User: The target is 50S ribosomal protein L22.

Target sequence: MLRYAYKPKSSRNAKAYGYGLRISRKHSQEICRKLRGMRLDKAKKFLEDLLEKRVSLNGKYYTKAAGEILKLLKSAEKNAEAKGLELEKLFVHLSAHRGWTFRRPRRFKLRGQTQRITHIQVVLEER

Starting nanobody, numbered sequentially along its chain: DVQLVESGGGSVQAGGSLRLSCAASGKTDSIYYMGWFRQAPGKEREGVAAGDMRDNIMYYADSVKGRFTVSLDNAENTVYLQMNSLKPEDTALYYCAASKSPRDYEDFWKNPDYWGQGTQVTVSS

Expert: All structures and binding outcomes here come from computation rather than experiment.

User: How do N56S and I57F, in the binder's CDR2, alter the interaction?

Expert: The predicted interaction is greatly diminished. In the baseline, Asn56 hydrogen-bonds to target Asn58 through both backbone and side chain, while Ile57 rests against target Lys34, Phe46 and Leu57. The variant cannot be placed reliably. Serine may be too short or phenylalanine too bulky, but their effects cannot be separated.

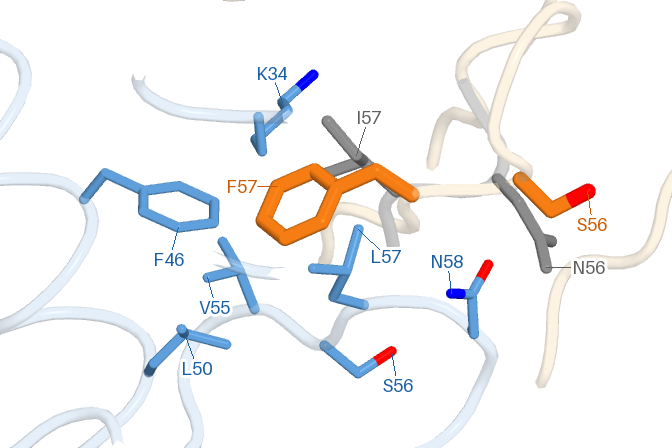
N56S and I57F near target Lys34, Phe46, Leu57 and Asn58, with old side chains gray, new ones orange and target residues blue. In every panel, a dashed line is a polar contact in that particular model; the text goes by what most predictions agree on, which may be fewer bonds.

User: Is S101N with R103T, in CDR3, beneficial, detrimental or neutral?

Expert: Detrimental, by prediction. Neither position holds a steady contact with the target before or after. Binder Tyr60 gains packing against target Val55, which does not explain the decline.

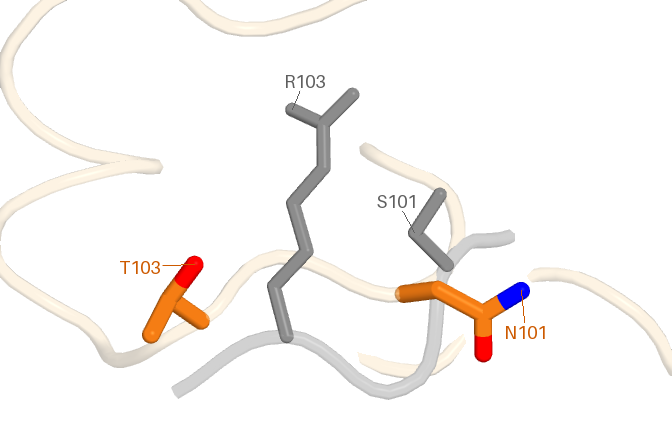
S101N and R103T, with no target residue near enough to draw.

User: What's the binding verdict on M53R in CDR2 with P102A in CDR3?

Expert: Favorable: stronger predicted binding, and this variant becomes the baseline. Neither old nor new residues make lasting target contacts. Removing proline could let CDR3 settle differently, but either substitution might be responsible.

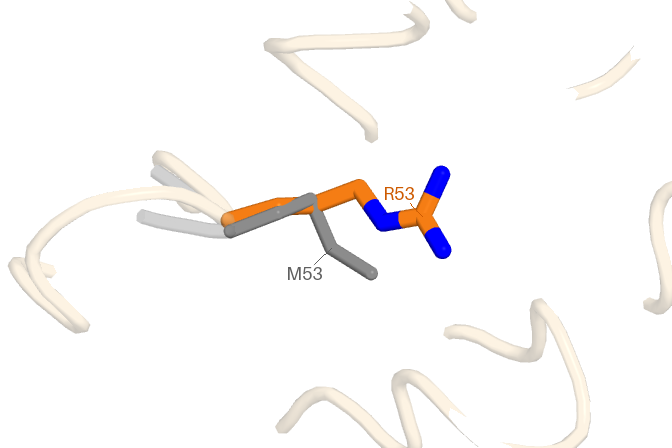
M53R, with no target residue close by.

User: True or false: D55Y with N56Q, in CDR2, weakens binding.

Expert: True, predicted binding is far weaker. In the baseline, binder Asp55 forms a salt bridge with target Lys34, and Asn56 lies against target Asn58, sharing a backbone hydrogen bond. The variant has no dependable bound arrangement. Losing the negative charge while enlarging both side chains is a plausible cause.

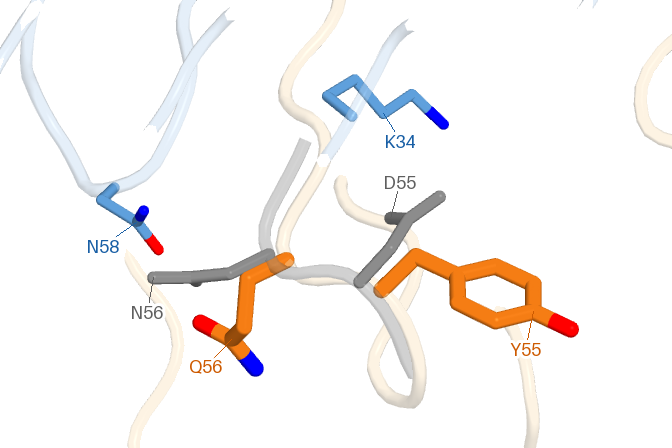
D55Y and N56Q laid onto the baseline's pose, beside target Lys34 and Asn58.

User: What do A102P and R103Y, in CDR3, do to the interaction?

Expert: They sharply diminish it in the model. Both positions lack steady target contacts either way, and binder Lys65 even gains a hydrogen bond to the backbone of target Glu52. Restoring proline may undo the earlier gain, but the contacts offer no explanation.

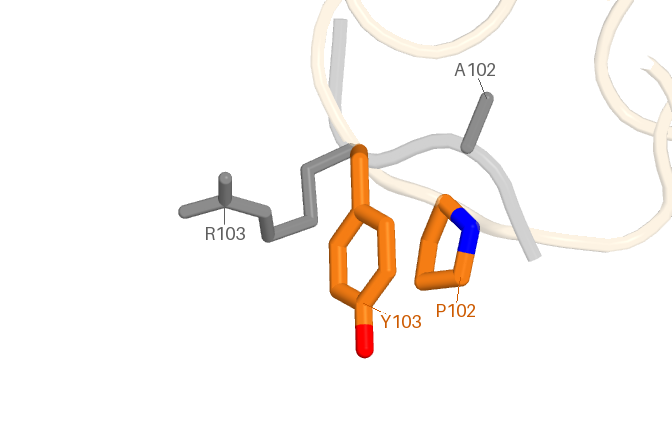
A102P and R103Y, with the old binder laid onto the new pose and no target residue nearby.

User: Choose a label for R103Y with K110R, both in CDR3: beneficial, detrimental or neutral.

Expert: Detrimental, as computed. Again, neither position engages the target before or after. Every variant replacing binder Arg103 has fared worse, hinting at an indirect role, though each carries a second substitution.

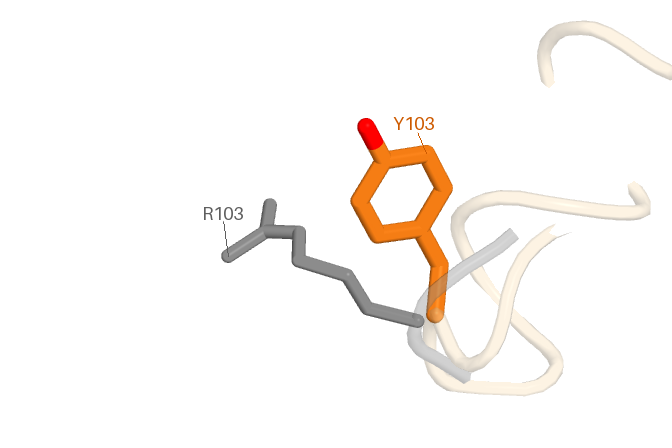
R103Y, with no target residue within drawing range.

User: What's the verdict on N56L alone?

Expert: Unfavorable: weaker predicted binding. Leucine keeps the backbone hydrogen bond and packing with target Asn58, but other contacts shift. Binder Met58 gains packing against target Ser56 and Asn58, binder Tyr60 trades packing on target Arg54 for Val55, and binder Lys65 loses its salt bridge to target Glu52. A hydrophobic side chain may suit this polar neighbor poorly and nudge the binder out of position.

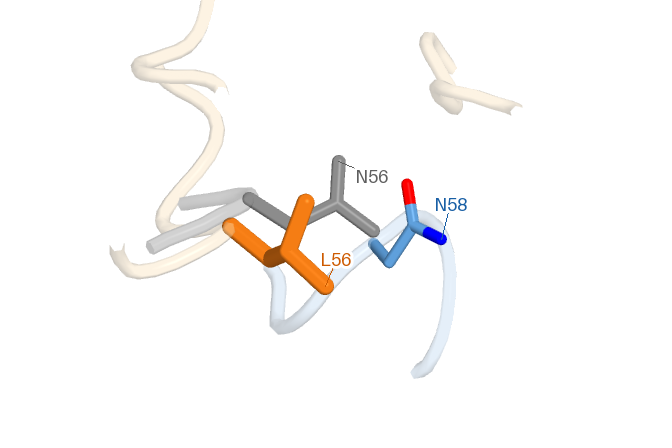
N56L beside target Asn58.

User: True or false: Y32K in CDR1 with W109R in CDR3 makes a weaker binder.

Expert: False, it is predicted to bind more strongly, and both substitutions join the baseline. Two aromatic side chains become positively charged ones, with no steady target contact before or after. Any benefit is presumably indirect and cannot be assigned to either alone.

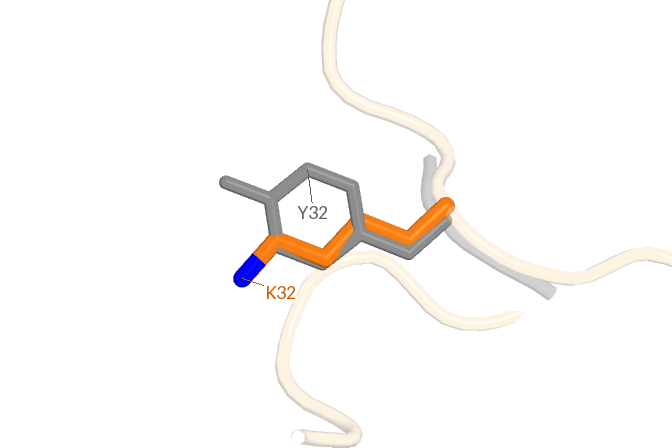
Y32K, with no target residue in its vicinity.

User: How do M58L and Y59H, in CDR2, change the interaction?

Expert: The modelled interaction is greatly diminished. In the baseline, binder Met58 shares a backbone hydrogen bond with target Ser56, and binder Tyr59 lies against Val55, both on a target strand. No convincing pose emerges for the variant. Branched leucine might disturb the backbone pairing, or the smaller, more polar histidine might cover the valine poorly.

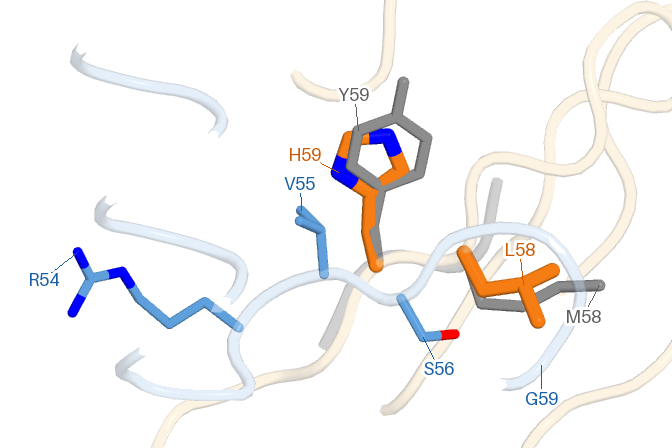
M58L and Y59H near target Arg54, Val55 and Ser56.

User: Is I57V, in CDR2, beneficial, detrimental or neutral?

Expert: Beneficial in the prediction, and it is carried forward. The baseline's isoleucine touches target Lys34 and Phe46, both in helices, whereas valine touches only Phe46. Being one carbon smaller, it may fit a tight space more comfortably while keeping the hydrophobic contact.

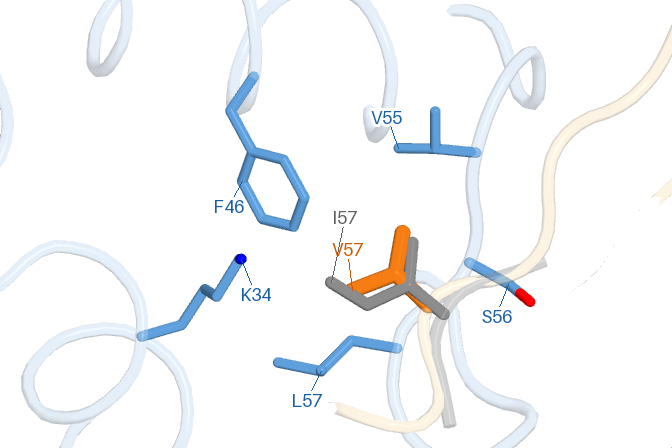
I57V among target Lys34, Phe46, Val55, Ser56 and Leu57.

User: What's the binding verdict on D55N with Y59N?

Expert: Unfavorable: binding is expected to weaken. The salt bridge to target Lys34 disappears, and binder Asn55 only grazes Lys34, Leu57 and Asn58. Binder Asn59 merely brushes target Arg54 and Val55, where tyrosine rests on the valine. Binder Lys65 also loses its hydrogen bond to the target's Glu52 backbone. Lost charge and lost packing could both contribute.

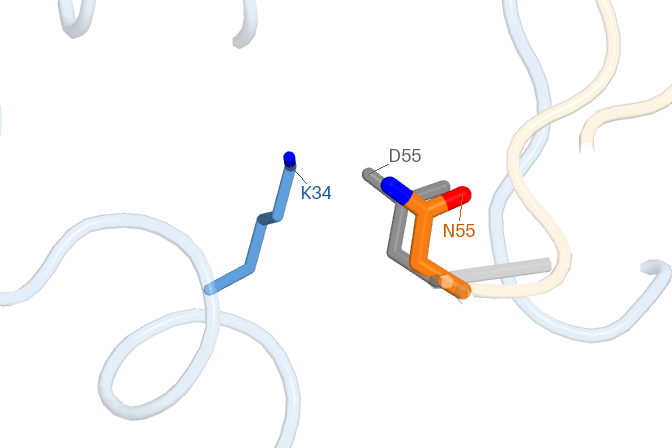
D55N beside target Lys34.

User: True or false: N56G with K100V, in CDR3, weakens binding.

Expert: True, according to the model. Glycine keeps the backbone hydrogen bond to target Asn58 but cannot supply the side-chain bond that Asn56 makes in this baseline. Binder position 100 has no steady target contact either way, so glycine is the likelier cause, though it is not isolated.

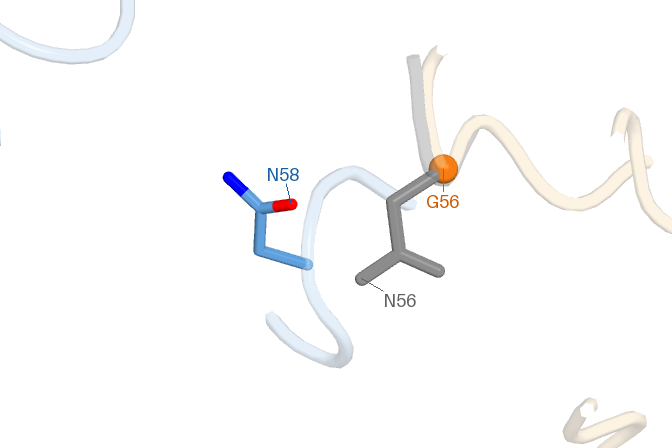
N56G beside target Asn58.

User: How does D55S with N56G alter the interaction?

Expert: The computed interaction is greatly diminished. Glycine again retains only the backbone bond, and binder Ser55 gives up the salt bridge, making only glancing contact with target Lys34, Leu57 and Asn58. The drop is larger than with the previous glycine variant, suggesting that Asp55's charge matters.

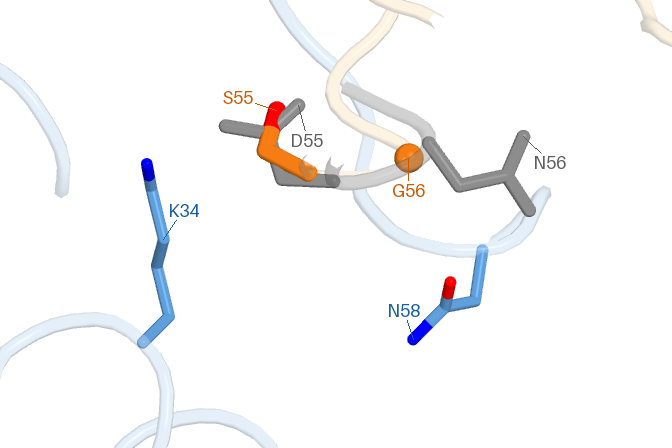
D55S and N56G near target Lys34 and Asn58.

User: Which label fits N56E: beneficial, detrimental or neutral?

Expert: Detrimental, by prediction. Glutamate preserves the backbone bond and lies against target Asn58, but the side-chain hydrogen bond is gone. Being polar is apparently not enough, and asparagine's length and amide group probably both count.

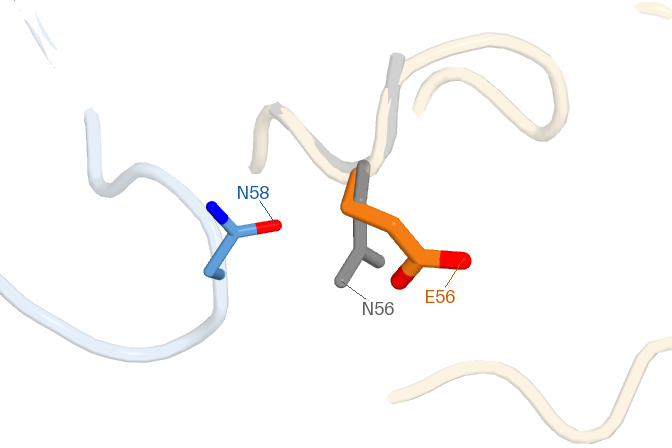
N56E beside target Asn58.

User: What's the verdict on N56Q with Y59K?

Expert: Unfavorable: weaker modelled binding. Glutamine keeps the backbone bond to target Asn58 but replaces the side-chain bond with packing, while lysine still rests on target Val55. Binder Tyr60 gains packing against target Val55 and Ser56, plus a hydrogen bond to Ser56, but binder Lys65 loses both its salt bridge and hydrogen bond to target Glu52. The new contacts apparently fail to compensate.

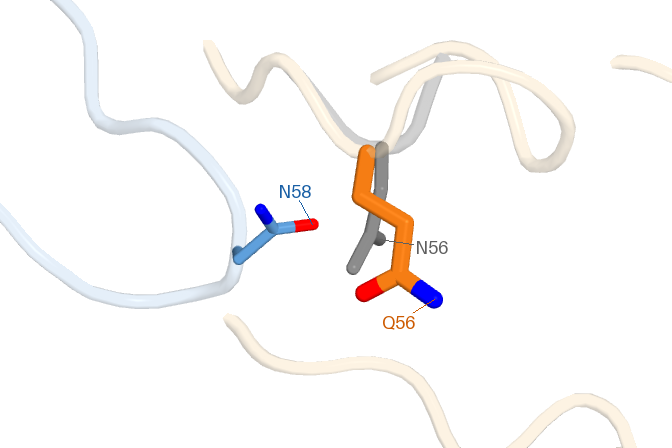
N56Q beside target Asn58.

User: Which design is best overall?

Expert: The baseline carrying Y32K, M53R, I57V, P102A and W109R. It is predicted to bind far better than the start, with a confidently modelled interface.

Its sequence: DVQLVESGGGSVQAGGSLRLSCAASGKTDSIKYMGWFRQAPGKEREGVAAGDRRDNVMYYADSVKGRFTVSLDNAENTVYLQMNSLKPEDTALYYCAASKSARDYEDFRKNPDYWGQGTQVTVSS

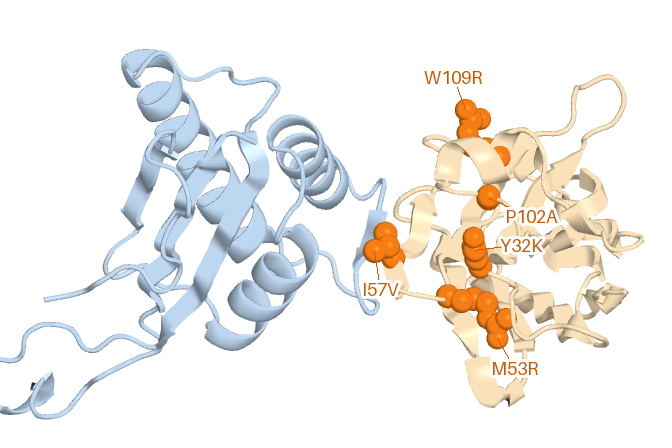
The final complex, with the target pale blue, the binder pale orange and side chains that differ from the start as orange spheres.

User: What does this target want from a binder?

Expert: The predictions favor an interface carried by CDR2 and the adjoining framework. Binder positions 56, 58 and 60 pair their backbones with target Asn58, Ser56 and Arg54, respectively. Around them, the favored side chains are a negative Asp55 for target Lys34, a short amide Asn56 for target Asn58, and a compact hydrophobic Val57 for target Phe46. Binder Tyr59 and Tyr60 provide aromatic packing against target Val55 and Arg54, and a positive Lys65 meets target Glu52, though positions 60 and 65 are never varied.

The predictions disfavor every replacement tried for binder Asn56. They also argue against neutralizing Asp55, enlarging residue 57, or replacing Met58, Tyr59 or Arg103, although that evidence comes only from paired substitutions. Positions away from the interface can shift predicted binding either way, and extra contacts do not guarantee a gain.